Designing a nanobody against a DUF222 domain-containing protein

The target is a DUF222 domain-containing protein from a Deltaproteobacteria bacterium.

Target sequence: MPGSLFERAMVFDAQAIFANLAEKERLRGHHTAEGRAIRTLSRALQGWASGTLGSLDVIAMCDQAIEDWLKAKLKVSAWSPASVRRLLTTAAAAEVLSQREAACLQKTTDLRSHGAVETITREDVNTALLSAIEIIESRW

Starting nanobody, numbered sequentially along the chain: QVQLVESGGGLVQPRGSLRLSCAASGFTFSTRSMSWYRQAPGKEREMVSTIGFLSIGANYSDSVKGRFTISRDNAKNTVYLHMNSLKPEDTAVYYCNAGFYPGIPWGQGTQVTVSS

Predicted structure:
């Protein structure tokens, strides 16, 4: 996982990432699970870049977006009690995600579940946010 | 000013291999997902593969999965398509572009012809 590359990419051009997410949300539709996941990530990026959202808020939003997206991709009910960790395991076994992609997203779930405010770094948040964006955005 | 230049196409026999390149300039390459598309005569342009800007995620159409590999080098502003086990139905002009973000003009493309 290229943590320092994530940090540099975020610093260089958040505007380009935001513009691409806005287009992707439009293509997926506002009221679809995929569109909602993309909108949540877009709002998290905006709040993180502007300083209006804290680390725990951004992590929670990333975790929620991953959950919504996975449930849609796996055709699982939005009300399913399955954890994001279990959904990621299922997605990797079903080859909806590669093992590398699932591992990247599991870091977000781990931070959501076990992260303490004093242990979550800015790099952790950037990694969680940018990896979720890349993985979800790169699919058509 | 924005430019995409595809190269590496050619005539190849079935089951052969090719490596396509796409050099990008005039936009911030390192924050854009990049995609390969292809267009056979008389058909619509179709997406073949996409790679995320951090190279964590890569996706393929069912027709090329397992045979083609997309990669990128952000230091060179270049995206690649490694094509193995080529089939006659892979014959097309291949184009790169910046994922789903509109406004990047298409390049000239590079012709791939697979014939025995």
């Amino acid at each position: 996982m290229p943590g320092s590359l994530f940090e540099r990419a975020m610093v260089f051009d958040a505007q380009a990432i935001f513009a691409n997410l806005a287009e992707k949300e439009r293509l997926r539709g506002h009221h679809t699970a995929e569109g909602r996941a993309i909108r949540t990530l877009s709002r998290a990026l905006q709040g993180w870049a502007s300083g209006t959202l804290g680390s725990l808020d951004v992590i929670a939003m990333c975790d929620q977006a991953i959950e919504d997206w996975l449930k849609a991709k796996l055709k699982v009910s939005a009300w399913s009690p399955a954890s994001v960790r279990r959904l990621l395991t299922t997605a990797a076994a079903a080859e909806v995600l590669s093992q590398r992609e699932a591992a990247c997203l599991q870091k977000t779930t781990d931070l959501r579940s076990h992260g303490a405010v004093e242990t979550i770094t800015r790099e952790d948040v950037n990694t969680a946010l940018l990896s979720a964006i890349e993985i979800i955005e790169s699919r058509w | 000013q924005v430019q995409l230049v595809e190269s590496g196409g050619g005539l190849v026999q079935p089951r052969g291999s090719l490596r396509l390149s796409c050099a990008a300039s005039g936009f911030t390459f390192s924050t854009r997902s990049m995609s390969w598309y292809r267009q056979a005569p008389g058909k619509e342009r179709e997406m073949v593969s996409t790679i995320g800007f951090l190279s964590i995620g890569a996706n393929y159409s069912d027709s090329v999965k397992g045979r083609f590999t997309i990669s990128r080098d952000n230091a060179k502003n270049t995206v690649y398509l490694h094509m193995n086990s080529l089939k006659p139905e892979d014959t097309a002009v291949y184009y790169c572009n910046a994922g789903f973000y509109p406004g990047i003009p298409w390049g000239q493309g590079t012709q791939v012809t697979v014939s025995s």

All structures and binding outcomes here come from computer prediction, and none has been measured in an experiment.

The first variant carries G57S in the nanobody's CDR2, and predicted binding is much stronger. Gly57 can offer only a backbone hydrogen bond, which goes to the target's Glu134. Serine keeps that bond and adds others to the target's Glu101 and Ser138, so a small hydroxyl appears to suit this polar spot between helices. The gain comes even though binder Ser33 loses its bond to target Glu137 and binder Phe100 leaves target Leu27. This variant becomes the baseline.

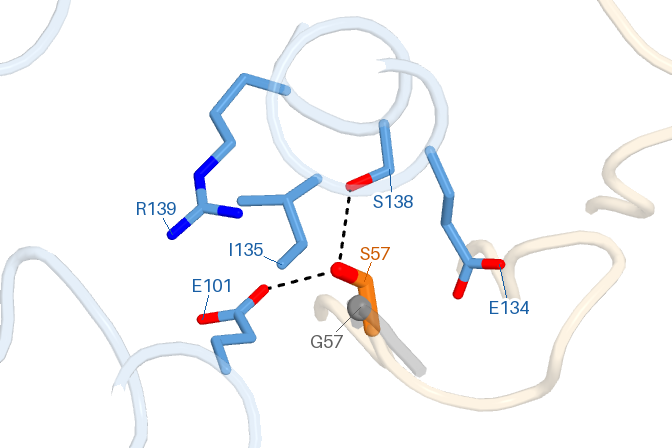
G57S beside target Glu101, Glu134 and Ser138, with the old residue in gray, the new one in orange and the target's residues in blue. Dashes in these pictures mark polar contacts in a single prediction; a bond that most other predictions lack is treated as absent in the text.

Pairing R32Y in CDR1 with Y101V in CDR3 leaves predicted binding essentially unchanged. Arg32 only grazes the target's Asn20, whereas tyrosine rests against its Ala16. Valine at 101 gives up the tyrosine's contact with target Ala19 and its backbone bond to Asn20, settling against Asn20 instead, and binder Phe100 regains target Leu27. These small gains and losses may cancel, and neither swap is kept.

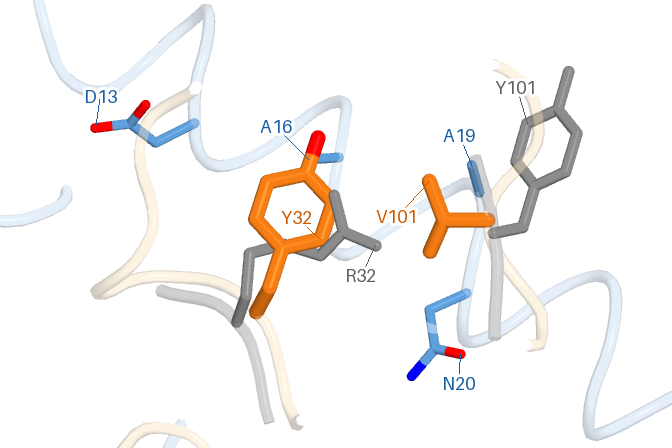
R32Y and Y101V with target Ala16, Ala19 and Asn20.

S55R, in CDR2, makes no appreciable difference to predicted binding. Ser55 bonds through its backbone to the target's Arg100, and arginine does the same while adding a backbone bond to Glu134. The long, charged side chain finds no salt bridge, which suggests that this position works mainly through its main chain. Ser55 stays.

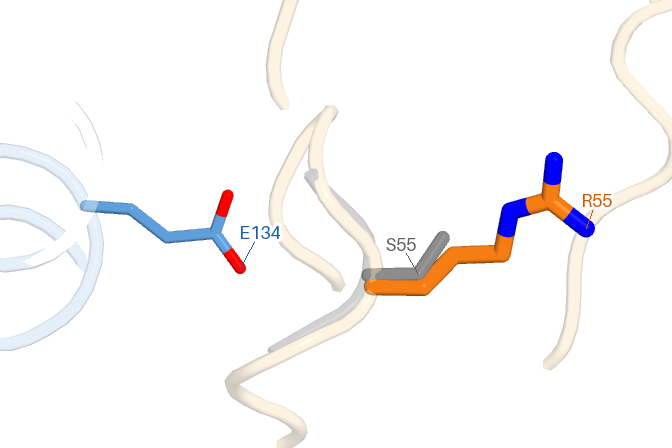
S55R next to target Glu134.

With F53E in CDR2 and Y101F in CDR3, predicted binding is much weaker. In the baseline, Phe53 lies against the target's Leu130 and Glu134 and makes a backbone bond to the latter, while Tyr101 meets target Ala19 and Asn20. The variant cannot be placed reliably on the target, so there are no new contacts to read. Replacing a hydrophobic ring with a carboxylate beside Glu134 seems more disruptive than removing a hydroxyl, but the pairing leaves that unproven.

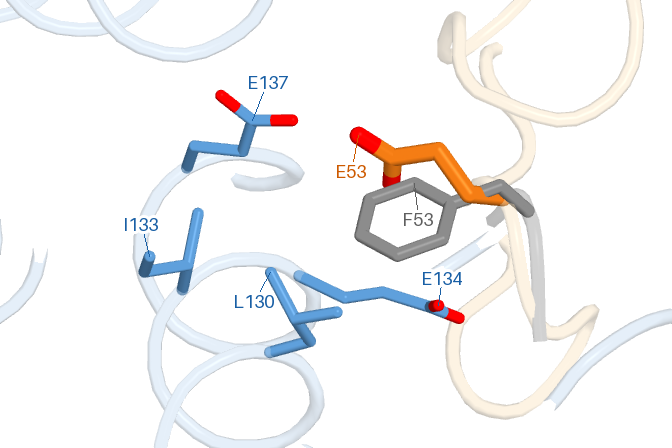
F53E among target Leu130, Ile133, Glu134 and Glu137.

Predicted binding falls sharply when L54V and S57M are combined in CDR2. Leu54 normally touches the target's Phe6 and Leu130 and bonds to Glu134 through its backbone; the variant has no dependable binding mode. Valine may be too short to reach that hydrophobic surface, and methionine lacks the hydroxyl that Ser57 offers to target Glu101 and Ser138. Either could be responsible.

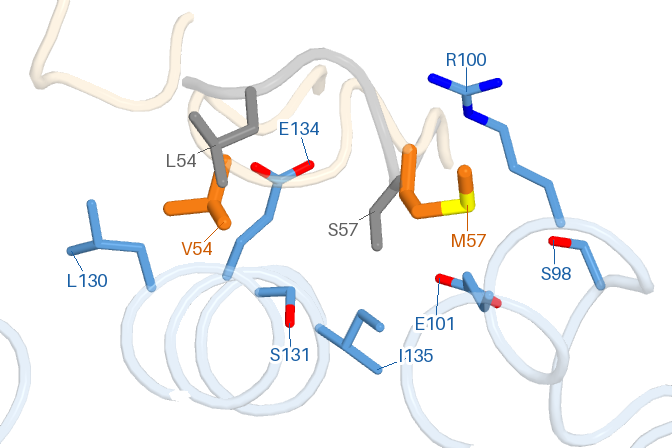
L54V and S57M, overlaid on the earlier design's pose, with target Glu101, Leu130 and Glu134.

The CDR2 pair F53V and L54S also gives much weaker predicted binding. Both original side chains cover the target's Leu130, and here one shrinks while the other turns small and polar. The model no longer settles on a docked position. The likely reading is that this face of the target helix needs substantial hydrophobic cover, though the two residues' shares cannot be separated.

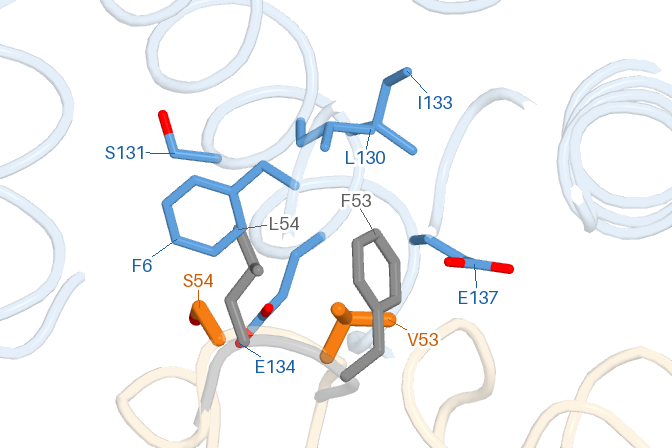
F53V and L54S, superimposed on the earlier design's pose, near target Phe6, Leu130 and Ile133.

Next come L54E and S57T, which weaken predicted binding greatly and leave the placement uncertain. Glutamate would bring a charge to the spot where leucine meets target Phe6 and Leu130, with the acidic Glu134 close by. Threonine retains a hydroxyl for target Glu101 and Ser138, but its extra methyl could crowd the loop. The charge looks the likelier problem, although both changed together. The baseline still carries only G57S.

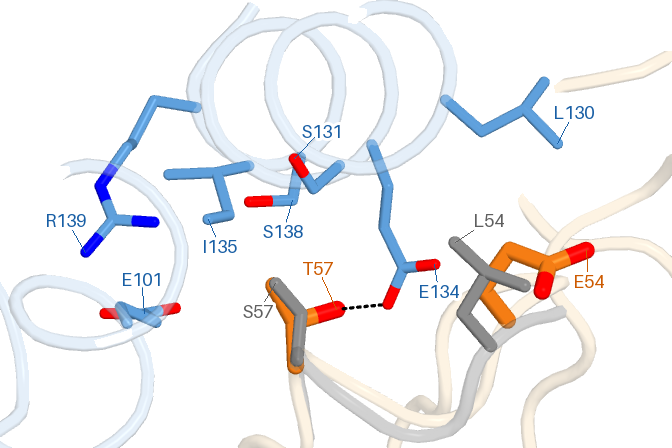
L54E and S57T with target Glu101, Leu130, Glu134 and Ser138.

T31S in CDR1, together with I104L in CDR3, makes predicted binding stronger. Thr31 touches the target's Ala9 and hydrogen-bonds to Asp13. The smaller serine nestles against Phe12, Asp13 and Ile17 and bonds to the backbone of Asp13, perhaps because losing a methyl lets it fit this target loop more closely. Binder position 104 has no lasting target contact with either side chain, though an indirect effect remains possible. Elsewhere, binder Phe100 gains contact with target Ser138, Arg139 and Trp140, while binder Thr50 leaves Trp140 and binder Ser57 and Asn59 each lose a bond to Ser138. Both swaps enter the baseline.

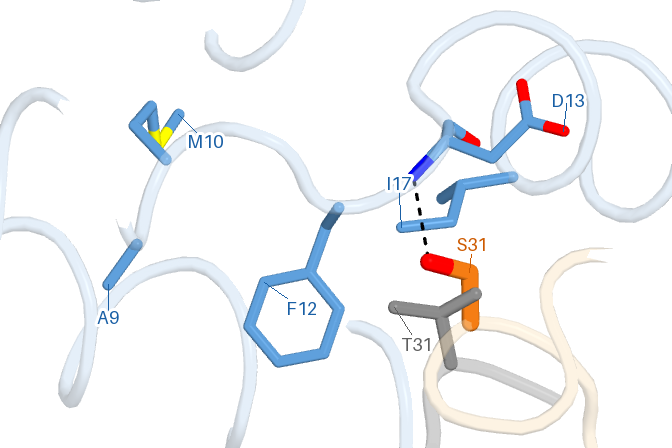
T31S beside target Ala9, Phe12, Asp13 and Ile17.

A variant with S57I and Y101F has weaker predicted binding. Isoleucine fits against the target's Glu101, Glu134, Ile135 and Ser138 and keeps the backbone bond to Glu134, but it cannot make serine's hydrogen bond to Glu101. Phe101 keeps the tyrosine's current contacts with target Glu23 and Leu27 and adds Lys24, and binder Thr50 and Ser55 pick up bonds as well. The extra contact does not help overall, plausibly because a greasy side chain now sits against a carboxylate. Both swaps are dropped.

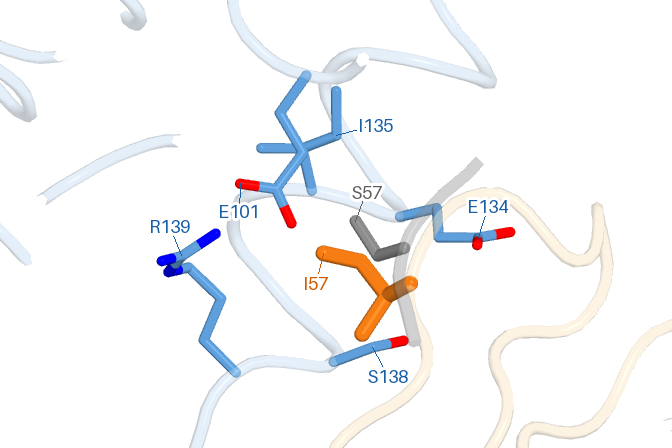
S57I among target Glu101, Glu134, Ile135 and Ser138.

Predicted binding holds about level with T28S and S30D in CDR1. Ser28 keeps threonine's contact with the target's Asp13 and adds a hydrogen bond to it, and binder Ser57 recovers its bond to target Ser138. Position 30 stays at the fringe, brushing target Phe12 as serine, and Val11 too as aspartate. The added bonds bring no clear benefit, so the baseline stands.

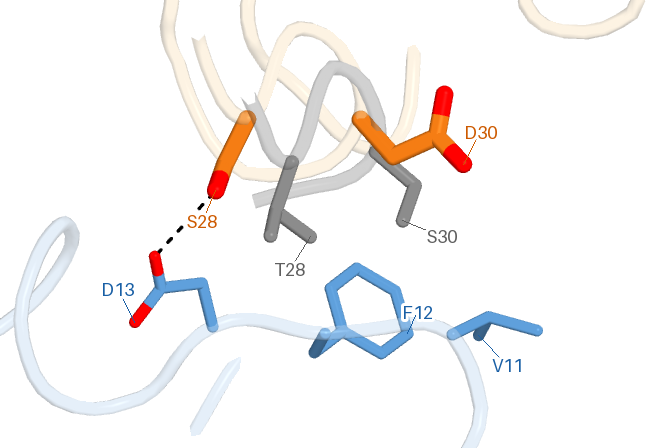
T28S and S30D near target Val11, Phe12 and Asp13.

Combining I56Y in CDR2 with F100D in CDR3 leaves predicted binding far weaker. Ile56 fits among the target's Glu101, Cys104, Ser131, Glu134 and Ile135; the flat tyrosine ring misses Glu101 and Ile135, though the backbone bond to Glu134 survives. Aspartate at 100 gives up the phenylalanine's contacts with target Ser138, Arg139 and Trp140 and only skims Lys24 and the like-charged Glu137. Packing is lost at both sites, and either may account for the drop.

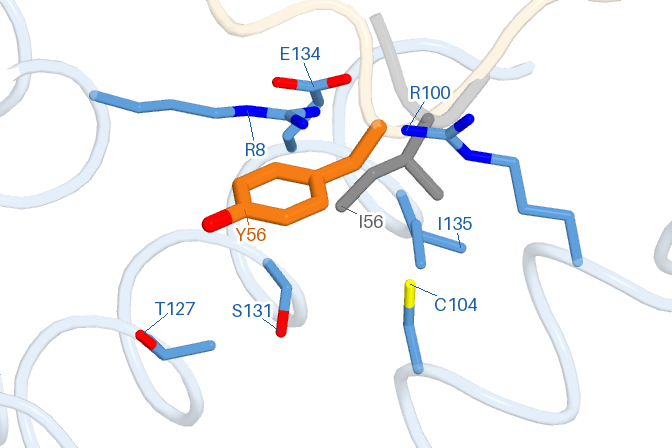
I56Y with target Cys104, Ser131, Glu134 and Ile135.

Two adjacent CDR3 swaps, G99R and F100L, strengthen predicted binding. Gly99 has no consistent contact, but arginine hydrogen-bonds to the backbone of the target's Glu137 and Arg139, at the price of approaching the positive Lys24. Leu100 lies against target Asn20 and Lys24, away from the C-terminal residues that phenylalanine touched. Binder Thr50 now touches and bonds to target Trp140, while binder Tyr101 loses target Leu27. The pair is carried into the baseline.

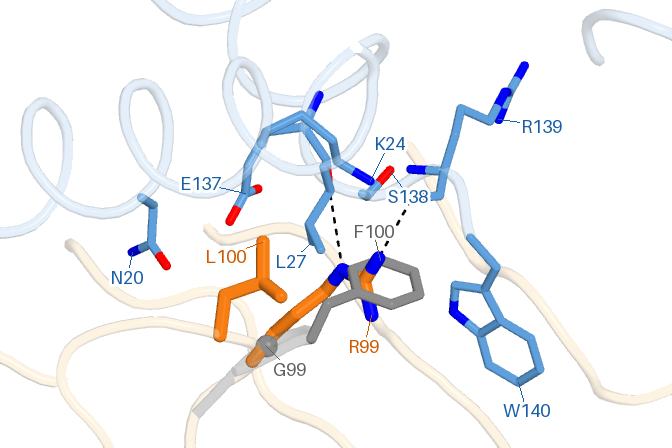
G99R and F100L with target Asn20, Lys24, Glu137, Arg139 and Trp140.

Reverting one of them with R99G makes predicted binding weaker. The bonds to the target backbone at Glu137 and Arg139 vanish, and binder Leu100 shifts away from target Lys24 toward Ser138, Arg139 and Trp140. Binder Thr50 loses its bond to Trp140, and framework Ser61 loses touch with it. This single swap shows that Arg99 contributes in its own right, probably by offering hydrogen-bond donors to carbonyls at the end of the target helix, and it stays.

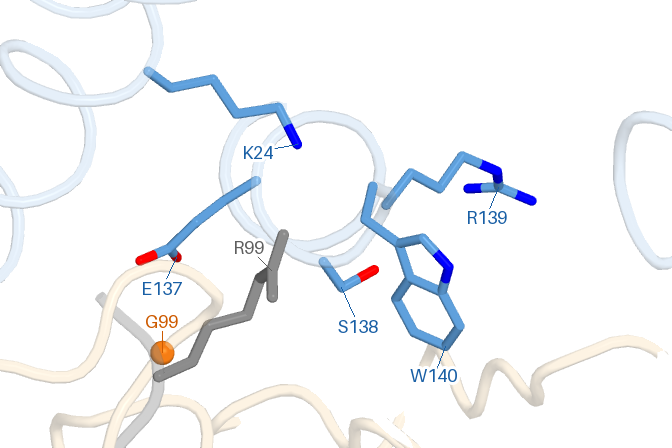
R99G beside target Lys24, Glu137 and Arg139.

T28Y in CDR1 brings a large loss in predicted binding. Tyrosine touches the target's Asp13 just as threonine does, so the local contacts do not explain the result. Farther off, binder Leu54 reaches target Leu5, binder Arg99 comes near the like-charged target Arg28, and the Thr50 bond and Ser61 contact with target Trp140 disappear. The bulky ring may be nudging the whole nanobody into a poorer position.

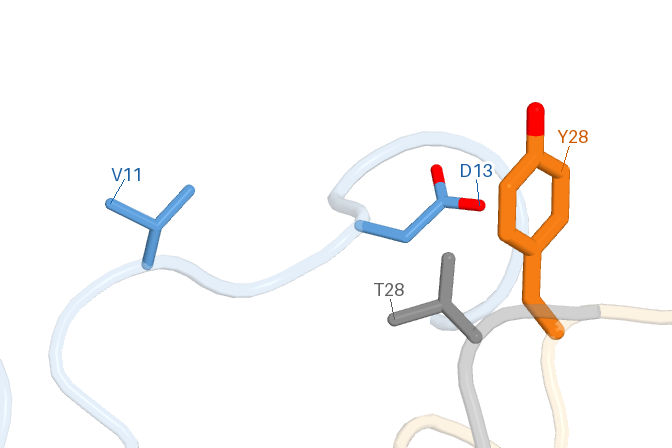
T28Y near target Val11 and Asp13.

Predicted binding weakens with L100V in CDR3. Leucine spans the target's Asn20 and Lys24, a helical turn apart, whereas the shorter valine reaches only Asn20. Binder Thr50 again loses its bond to target Trp140, and Ser61 its contact. Hydrophobic character alone seems insufficient here without the length to reach Lys24.

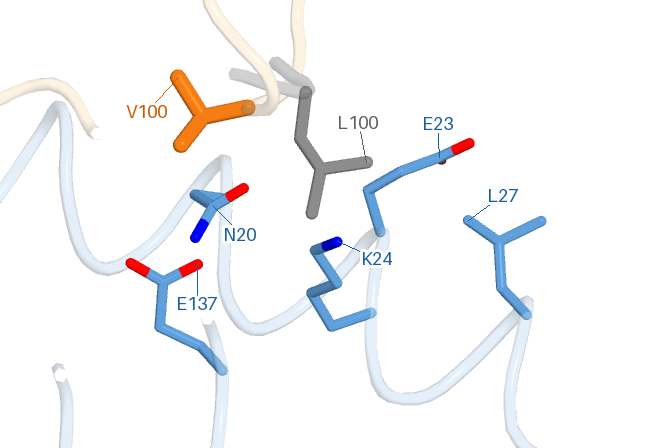
L100V with target Asn20, Glu23 and Lys24.

When S31N is joined by S57G, predicted binding is much weaker, and the model finds no trustworthy arrangement of the two proteins. Glycine removes the hydroxyl that bonds to target Glu101 and Ser138, undoing the first swap. The starting design docked with Gly57, however, so asparagine may add to the damage by being too large for the place where Ser31 bonds to the backbone of target Asp13.

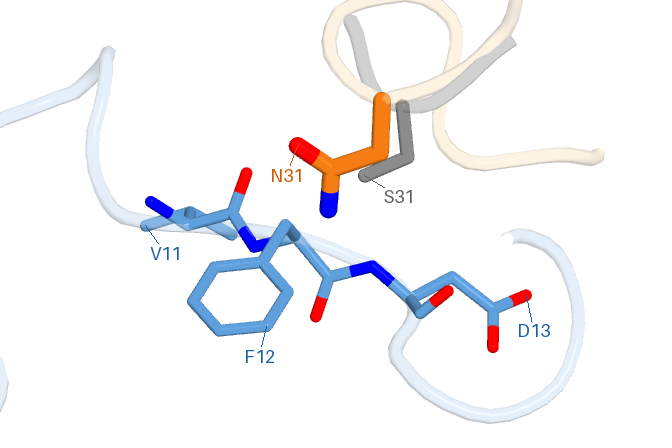
S31N, laid over the earlier design's pose, with target Val11, Phe12 and Asp13.

L100N gives weaker predicted binding. Asparagine stays against the target's Asn20 and forms hydrogen bonds to it and to Glu137, but loses leucine's contact with Lys24. The links from binder Thr50 and Ser61 to target Trp140 lapse as they do with valine. New polar bonds apparently do not replace nonpolar contact along the lysine side chain, and Leu100 is retained.

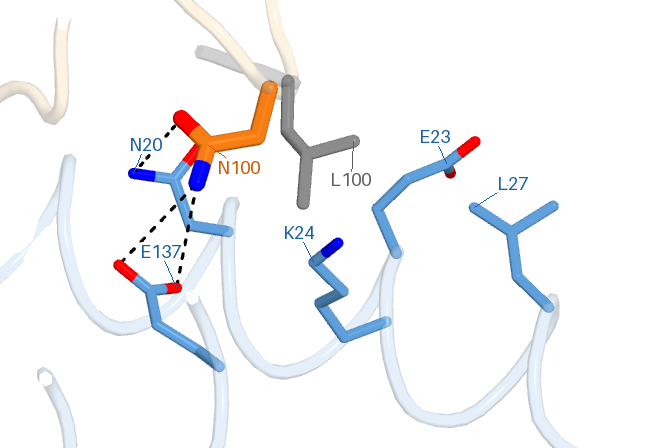
L100N among target Asn20, Lys24 and Glu137.

With S31L in CDR1 and P102Y in CDR3, predicted binding drops steeply. Leucine still touches the target's Asp13 but loses serine's bond to its backbone. Pro102 makes only glancing contact with target Ala19, while tyrosine leans on Asn20, and removing proline may also loosen the loop. Binder Leu54 gains contact with target Glu134, but binder Asn59 loses its bond to the backbone of target Ser138, and the Thr50 bond and Ser61 contact with Trp140 go too. The loss cannot be assigned to one swap, and neither is kept.

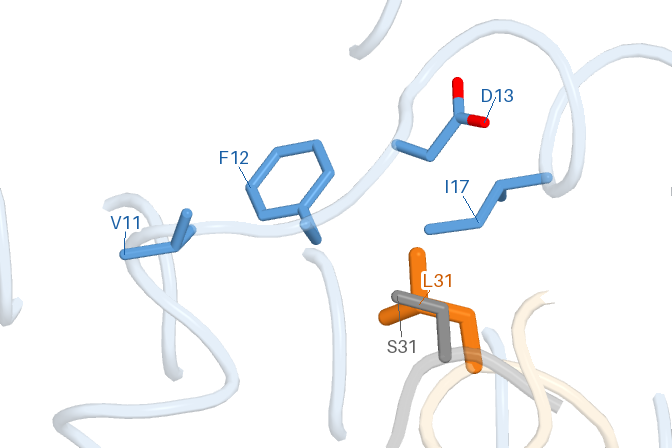
S31L beside target Phe12, Asp13 and Ile17.

The best design overall is the baseline carrying T31S, G57S, G99R, F100L and I104L. Its predicted binding is much stronger than that of the starting nanobody, and its interface is modelled with confidence.

Final nanobody sequence: QVQLVESGGGLVQPRGSLRLSCAASGFTFSSRSMSWYRQAPGKEREMVSTIGFLSISANYSDSVKGRFTISRDNAKNTVYLHMNSLKPEDTAVYYCNARLYPGLPWGQGTQVTVSS

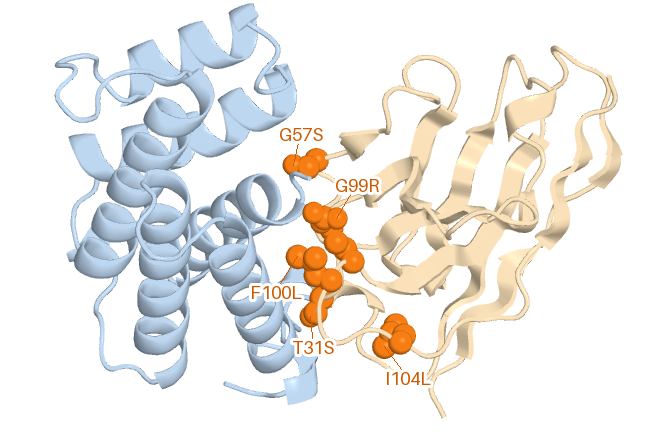
The whole final complex, with the target in pale blue, the binder in pale orange and the side chains that differ from the start as orange spheres.

The predictions favor a binder whose CDR2 grips the target helix around Glu134 with a run of backbone hydrogen bonds. They favor the hydrophobic Phe53 and Leu54 over target Leu130, and Ile56 between target Cys104 and Ile135, although the evidence for each comes from paired swaps. Binder position 57 does best with a small hydroxyl for target Glu101 and Ser138. In CDR1, small polar residues at 28 and 31 suit the target loop around Asp13. In CDR3, arginine at 99 is preferred for bonding to the target backbone at Glu137 and Arg139, and leucine at 100 for spanning target Asn20 and Lys24, while binder Met47, Thr50, Asn59 and Ser61 surround target Trp140.

Binder positions 30, 32 and 55 appear more tolerant. The changes to avoid, on these predictions, are acidic or smaller residues at 53 and 54, an aromatic ring at 56, bulk at 28 or 31, loss of the hydroxyl at 57 or the arginine at 99, and short or polar replacements for Leu100.